# Nanobody designs against immunity protein 53

The target was immunity protein 53 of a Bacteroidota polymorphic toxin system, or possibly one domain of it.

Target sequence: MIKWLQNWYYQLCDGEWEHQNRIRIETIDNPGWSIEIDISKCGSDILPKSWTLYELSDNNWIGFKIHDRIFYAAGDSFKLEVLISLFRELTEKGEIKEEYIWSIINSK

Starting nanobody, numbered sequentially rather than by an antibody scheme: QVQLVESGGGSVQAGGSLRLSCAASGRTFSIKYIAWFRQAPGKERENVAVILWKEDFTYYAESVKGRFTISRDNAKNTVYLQMNSLKPEDTAVYYCAAQLIPEDDSGGRGSSLYWGQGTQVTVSS

The predicted pose of the binder on its target:
Amino acid sequence: MIKWLQNWYYQLCDGEWEHQNRIRIETIDNPGWSIEIDISKCGSDILPKSWTLYELSDNNWIGFKIHDRIFYAAGDSFKLEVLISLFRELTEKGEIKEEYIWSIINSK
Amino acid sequence: QVQLVESGGGSVQAGGSLRLSCAASGRTFSIKYIAWFRQAPGKERENVAVILWKEDFTYYAESVKGRFTISRDNAKNTVYLQMNSLKPEDTAVYYCAAQLIPEDDSGGRGSSLYWGQGTQVTVSS
Repeated sequence: MIKWLQNWYYQLCDGEWEHQNRIRIETIDNPGWSIEIDISKCGSDILPKSWTLYELSDNNWIGFKIHDRIFYAAGDSFKLEVLISLFRELTEKGEIKEEYIWSIINSK
Repeated sequence: QVQLVESGGGSVQAGGSLRLSCAASGRTFSIKYIAWFRQAPGKERENVAVILWKEDFTYYAESVKGRFTISRDNAKNTVYLQMNSLKPEDTAVYYCAAQLIPEDDSGGRGSSLYWGQGTQVTVSS
């Protein structure tokens, strides 16, 4: 997933976007990870989505929202790569379907 | 807020059937999905099945596929779990949980799941 995100970022760089926008990857106090990515250059058919939590346990959860052309996702301490996978799914399919979400959080 | 009450648990012999109910009250119009979970002694809680409140989507854990069926009656604010061909490995406390659609998209870390109290299912060999 890291190489995919690097390539995606590189392909968006046009001399202008990368100076006004950023990718944020942070730890959060729940504990866990969050990512925040500007999607203004992604397809305009990506619809807003209210924050939704998908939880199996205190140590197995993810959530995301799409608001103001920003993708925000969070998950438990072991979900960083899963969060990037959610973003990839969004960019490749234009949405993240429920079957993808429930399948990925139930994977072992 | 939403309150959830499970019912229909009990003891059955292997190969038997049970039907669990999850009755929702409160702000039920905001429910995104209802999920069934189970927790066996000494094991982590695991997701068993999921149903979306307003869409035709269901999900089943591989261990229960073909044996369990989740359904809903929105007029009664109730979700059902039909459990057929029960095995001793299905013995657990079964919980329903609800995730709500937030009214406010503040970008916080999310809303809490609302949990029922649980109902015991015991399958004897």

All structures and binding effects described here were computed, not measured.

1. Swapping binder Val50 to Lys in CDR2 made predicted affinity fall sharply relative to the starting nanobody, the first template. Valine had rested against target Trp102, and the variant could not be placed reliably. A charged side chain probably suited that aromatic surface poorly.

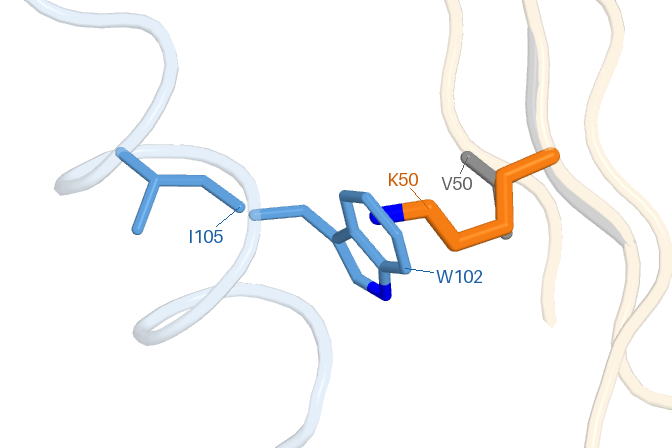
Val50 to Lys overlaid on the template's pose near target Trp102 and Ile105, with the old side chain gray, the new one orange and target residues blue. In every panel, a dashed line is a polar contact in that particular model; only those that persist from model to model count as bonds in the text.

2. Lys32 to Glu, Gln99 to Arg and Ile101 to Pro were together predicted to impair binding severely. Binder Lys32 had formed a salt bridge with target Glu98, Gln99 had lain against target Leu53, and Ile101 had lacked a steady partner. Reversing the charge near Glu98 may have hurt, but no dependable binding mode emerged to show this.

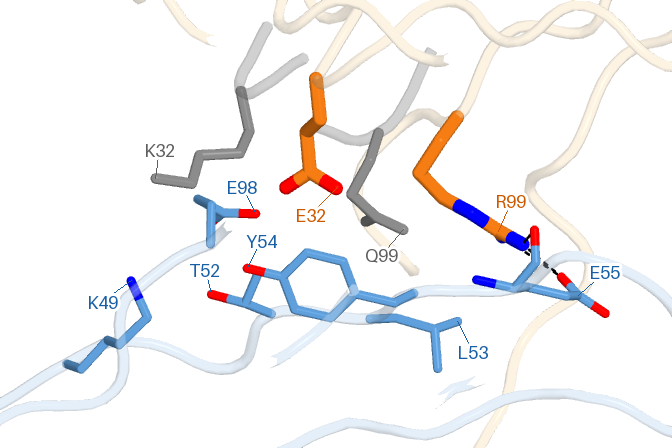
Gln99 to Arg and Lys32 to Glu, with target Lys49, Leu53 and Glu98.

3. With Val50 to Ile, Asp105 to Leu and Arg109 to Tyr, predicted affinity fell. In the template, Val50 met target Trp102, Asp105 hydrogen-bonded to the backbone of target Trp51, and Arg109 grazed target Asn30 and Trp51. A leucine side chain could not supply that bond, although the uncertain complex left the cause open.

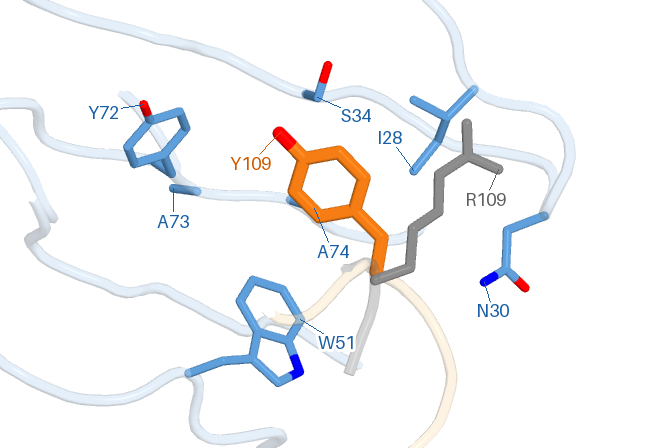
Arg109 to Tyr, with target Ile28, Asn30, Trp51 and Tyr72.

4. Changing binder Phe57 to Gly brought a large fall in predicted affinity. This CDR2 ring had covered Glu98, Glu99 and Trp102 on a target helix. Glycine offered no side chain to replace it, which may explain why the design found no clear position on the target.

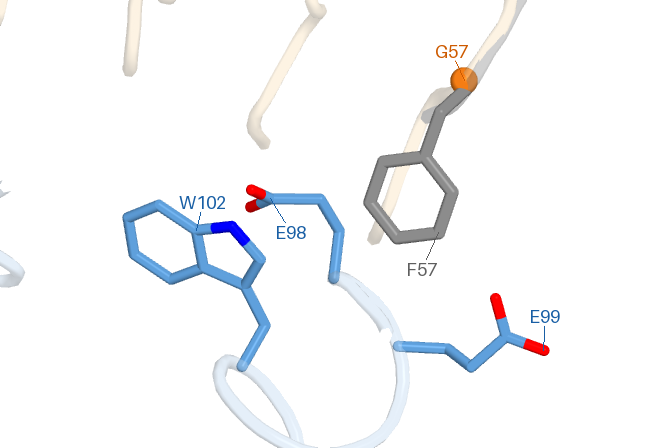
Phe57 to Gly overlaid on the template's pose, with target Glu98, Glu99 and Trp102.

5. Val50 to Tyr, Gly107 to Asn and Arg109 to Pro were predicted to improve binding greatly, and this design became the template. Binder Tyr50 kept the contact with target Trp102, added Tyr54 and Glu98, and hydrogen-bonded to the latter. In CDR3, Asn107 met target Trp51 and made a backbone hydrogen bond to target Lys65. Pro109 settled against target Ile28, Trp51, Tyr72 and Ala74, a largely nonpolar patch that arginine had hardly engaged. The nanobody also shifted, and its Lys32 traded the salt bridge for hydrogen bonds to target Ser50 and Trp51. Broader packing plausibly helped, but no single swap could be credited.

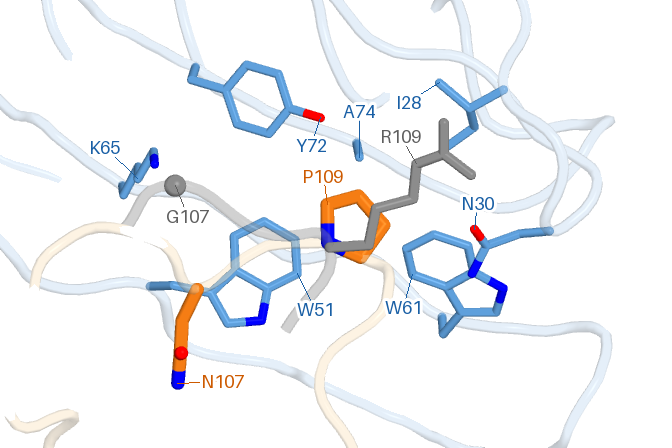
Arg109 to Pro and Gly107 to Asn, with target Ile28, Trp51, Lys65, Tyr72 and Ala74.

6. On swapping Lys32 to Asn in CDR1, predicted affinity fell steeply. Lysine had hydrogen-bonded to target Ser50 and Thr52 and to the backbone of Ser50 and Trp51, whereas asparagine only brushed Thr52. Binder Gln99 also lost its bond to the target's Leu53 backbone. Asparagine was probably too short to sustain this network.

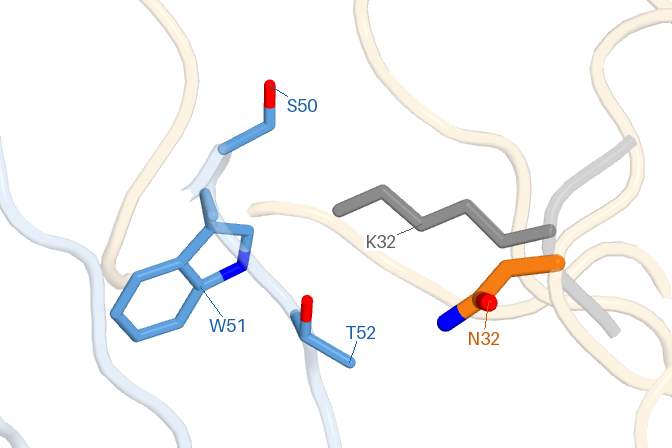
Lys32 to Asn, with target Ser50, Trp51 and Thr52.

7. Binder Tyr50 to Arg was predicted to impair binding greatly. Tyrosine had fitted among target Tyr54, Glu98 and Trp102. Arginine could in principle have paired with the glutamate, yet no convincing complex formed. Together with the earlier lysine swap, this suggested that the site preferred an uncharged packing surface.

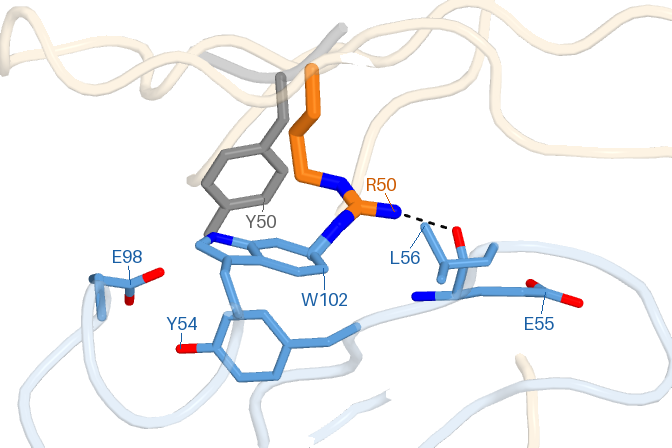
Tyr50 to Arg, with target Tyr54, Glu98 and Trp102.

8. Combining Lys32 to Tyr, Tyr33 to Glu and Tyr50 to Val made predicted affinity fall. Binder Tyr32 touched target Thr52 and hydrogen-bonded to target Glu98, but gave up the lysine's bonds. Binder Glu33 lost the tyrosine's bond to the target's Leu53 backbone and brought a like charge close to Glu98. Val50 retained only target Trp102. Any of these changes could have contributed.

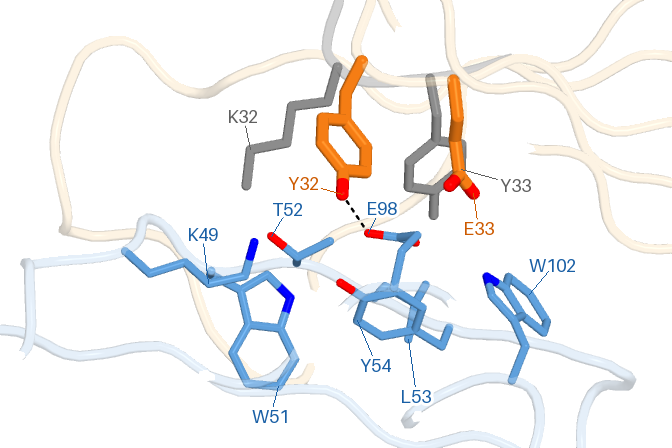
Lys32 to Tyr and Tyr33 to Glu, with target Thr52, Leu53 and Glu98.

9. Lys32 to Ile, Tyr50 to Asp and Asn107 to Asp sent predicted affinity far down. The resulting pose was too doubtful to interpret. Isoleucine could not reproduce the lysine's hydrogen bonds, and Asp50 would have put an acid where a ring had met target Glu98. The effect of Asp107, at a position that had touched target Trp51, could not be separated.

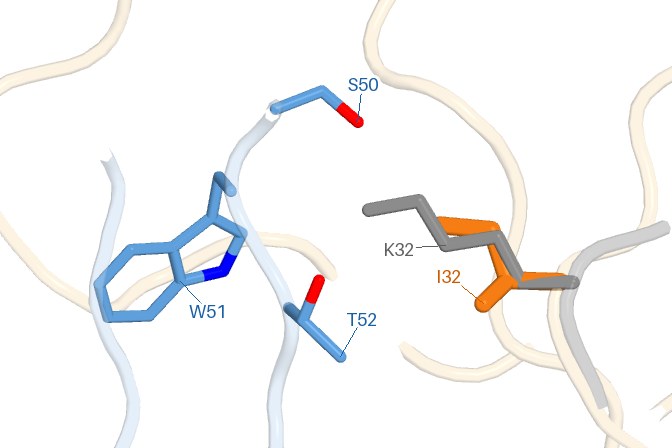
Lys32 to Ile overlaid on the template's pose, with target Ser50, Trp51 and Thr52.

10. The design carrying Phe57 to His, Asp105 to Asn and Pro109 to Trp showed a large fall in predicted affinity. Binder Phe57 had covered the target helix, Asp105 had bonded to target Lys65 and His67, and Pro109 had occupied the patch around target Trp51. A more polar ring at 57 or excess bulk at 109 might have been responsible, but there was no trustworthy structure to check.

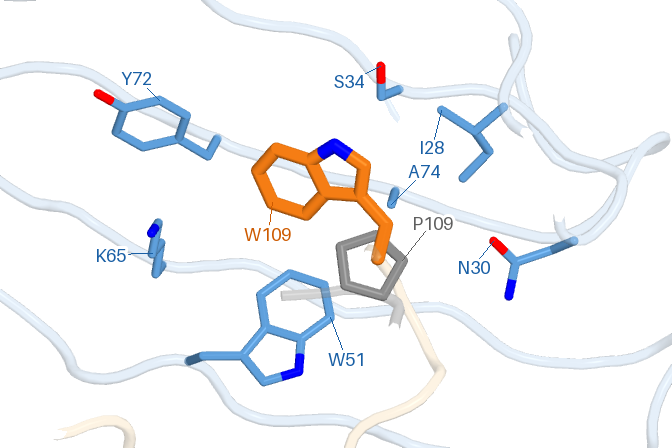
Pro109 to Trp, with target Ile28, Trp51, Tyr72 and Ala74.

11. Swapping Gln99 to Trp in CDR3 was predicted to impair binding strongly. Glutamine had lain along target Thr52 and Leu53 and hydrogen-bonded to the backbone of Trp51 and Leu53. The variant's placement was unresolved, but a bulky indole probably could not stand in for a slim amide that both donates and accepts hydrogen bonds.

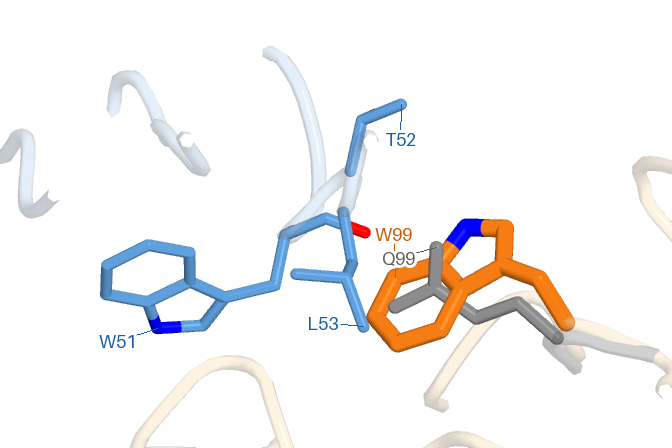
Gln99 to Trp, with target Trp51, Thr52 and Leu53.

12. After binder Pro102 to His, predicted affinity fell. Proline had sat against target Ser50, which histidine scarcely reached. Binder Lys32 lost its bonds to the target backbone, and Gly108 lost its bond to target Trp51. The rigid proline may have held CDR3 in a shape that supported these contacts.

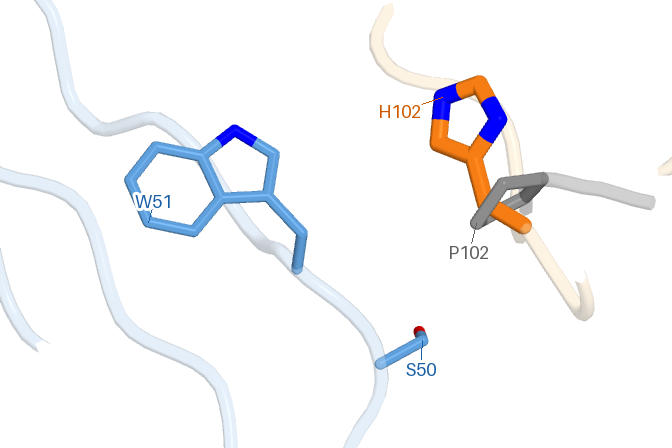
Pro102 to His, with target Ser50 and Trp51.

13. Binder Gly108 to Phe was predicted to improve binding and was carried into the template. Glycine had offered only a backbone hydrogen bond to target Trp51, while the ring contacted target Ser34, Trp51, Lys65, Tyr72, Ala73 and Ala74. Binder Asp105 and Ser111 gained hydrogen bonds to Trp51. Covering this face of the target's strands apparently outweighed several losses, including the bond from Asp105 to target His67.

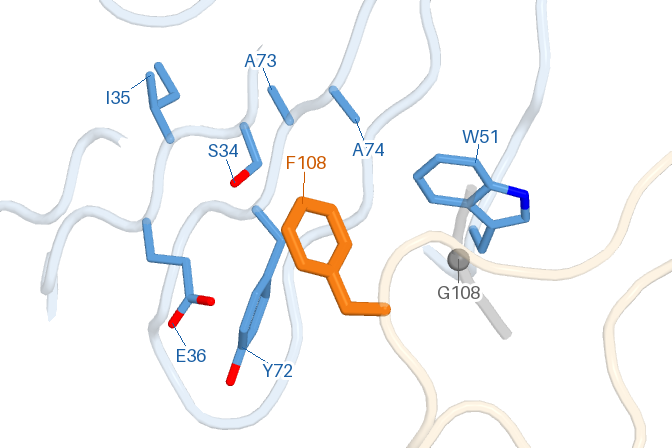
Gly108 to Phe, with target Ser34, Trp51, Tyr72, Ala73 and Ala74.

14. With binder Phe108 to Leu, predicted affinity fell sharply. Leucine kept just a glancing contact with target Lys65. Hydrophobic character alone thus seemed insufficient, and a flat ring probably reached a surface that neither leucine nor glycine could cover.

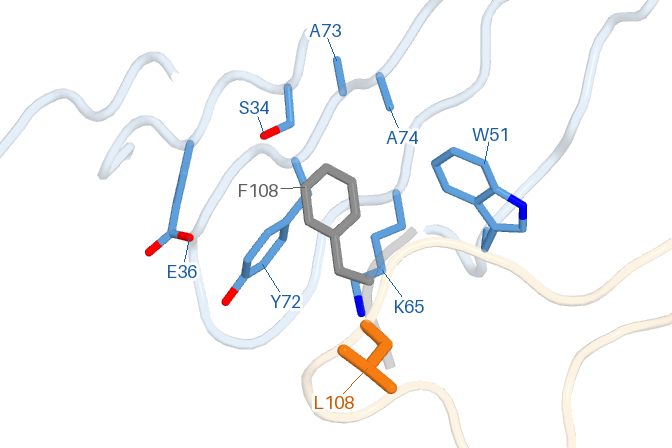
Phe108 to Leu, with target Ser34, Trp51, Lys65 and Tyr72.

15. Swapping Tyr59 to Trp in CDR2 made predicted affinity rise, giving a new template. Both rings lay against target Leu56 and Trp102. Elsewhere, framework Asn47 gained a hydrogen bond to the target's Glu55 backbone, and binder Tyr50 regained its packing against target Glu98. The larger indole may have fitted more closely, although its unchanged partners did not themselves explain the gain.

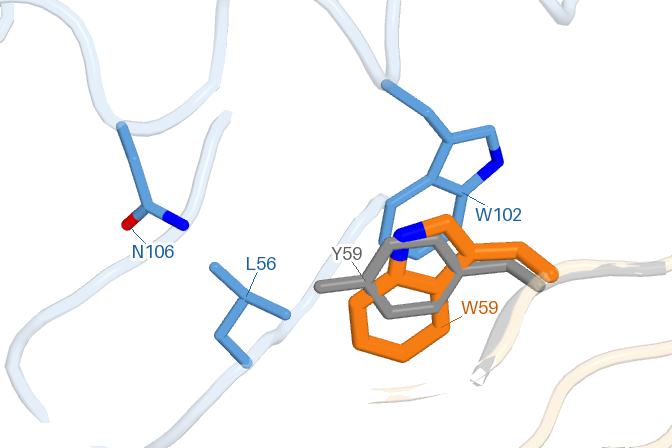
Tyr59 to Trp, with target Leu56, Trp102 and Asn106.

16. Binder Asp105 to Ser was predicted to impair binding. Aspartate had contacted target Ser50 and made hydrogen bonds with target Trp51 and Lys65, whereas serine merely skimmed Lys65 and His67. Binder Ser111 lost its bond to Trp51 as Gln99 gained one. Serine was likely too short to anchor this part of CDR3.

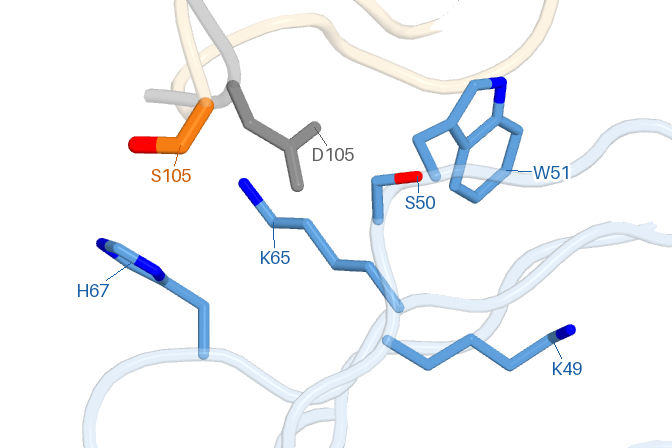
Asp105 to Ser, with target Ser50, Trp51, Lys65 and His67.

17. Leu52 to Lys, Ile101 to Tyr and Ser111 to Tyr together produced a steep fall in predicted affinity. Binder Lys52 gained a salt bridge with target Glu98 but approached the like charge of target Lys49. Tyr101 stayed peripheral, and Tyr111 leaned on target Trp51 in place of a backbone hydrogen bond. Binder Tyr50 also stopped packing against target Tyr54 and Glu98, so the new contacts may have come at the expense of better ones.

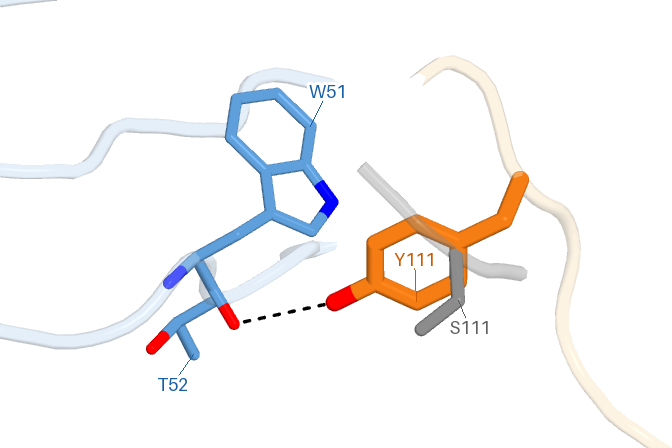
Ser111 to Tyr, with target Trp51 and Thr52.

18. Binder Phe57 to Ser was predicted to impair binding severely. As with glycine, removing the ring that spanned target Glu98, Glu99 and Trp102 left no well-defined complex. Both results suggested that this helix surface needed a large side chain.

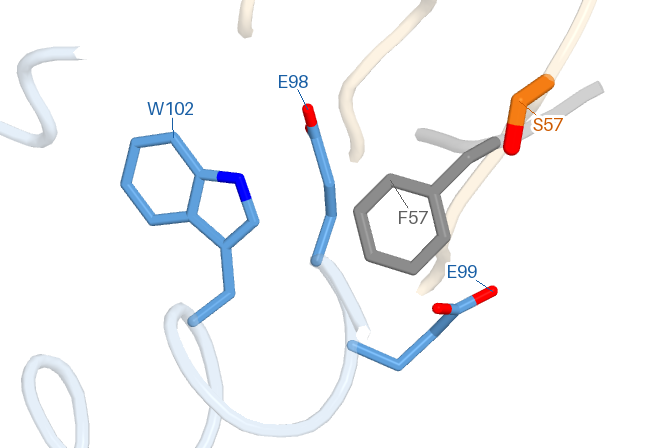
Phe57 to Ser, with target Glu98, Glu99 and Trp102.

Design 15 was the best overall, with predicted affinity far above that of the starting nanobody. It carried Val50 to Tyr, Tyr59 to Trp, Gly107 to Asn, Gly108 to Phe and Arg109 to Pro, and its interface was modelled with confidence.

Final sequence: QVQLVESGGGSVQAGGSLRLSCAASGRTFSIKYIAWFRQAPGKERENVAYILWKEDFTWYAESVKGRFTISRDNAKNTVYLQMNSLKPEDTAVYYCAAQLIPEDDSNFPGSSLYWGQGTQVTVSS

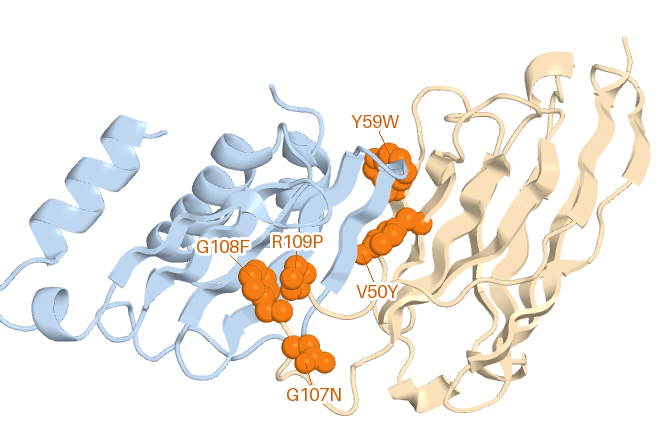
The whole final complex, with the target pale blue, the binder pale orange and side chains that differ from the start as orange spheres.

The predictions favored a binder that covered two target tryptophans and hydrogen-bonded along the target segment from Ser50 to Leu53. Around target Trp102, they favored aromatic CDR2 residues: Tyr50, Phe57 and Trp59. Around target Trp51, they favored binder Phe108 flanked by Asn107 and a compact Pro109, though those two arrived together with Tyr50 and were never tested alone. The polar contacts were best served by the binder's long Lys32, the amide of Gln99 and the carboxylate of Asp105, with Pro102 possibly bracing the loop. Changes to avoid in the binder, on these predictions, were charge at 50, small residues at 57, shorter polar side chains at 32 or 105, a bulky ring at 99, histidine at 102 and leucine at 108.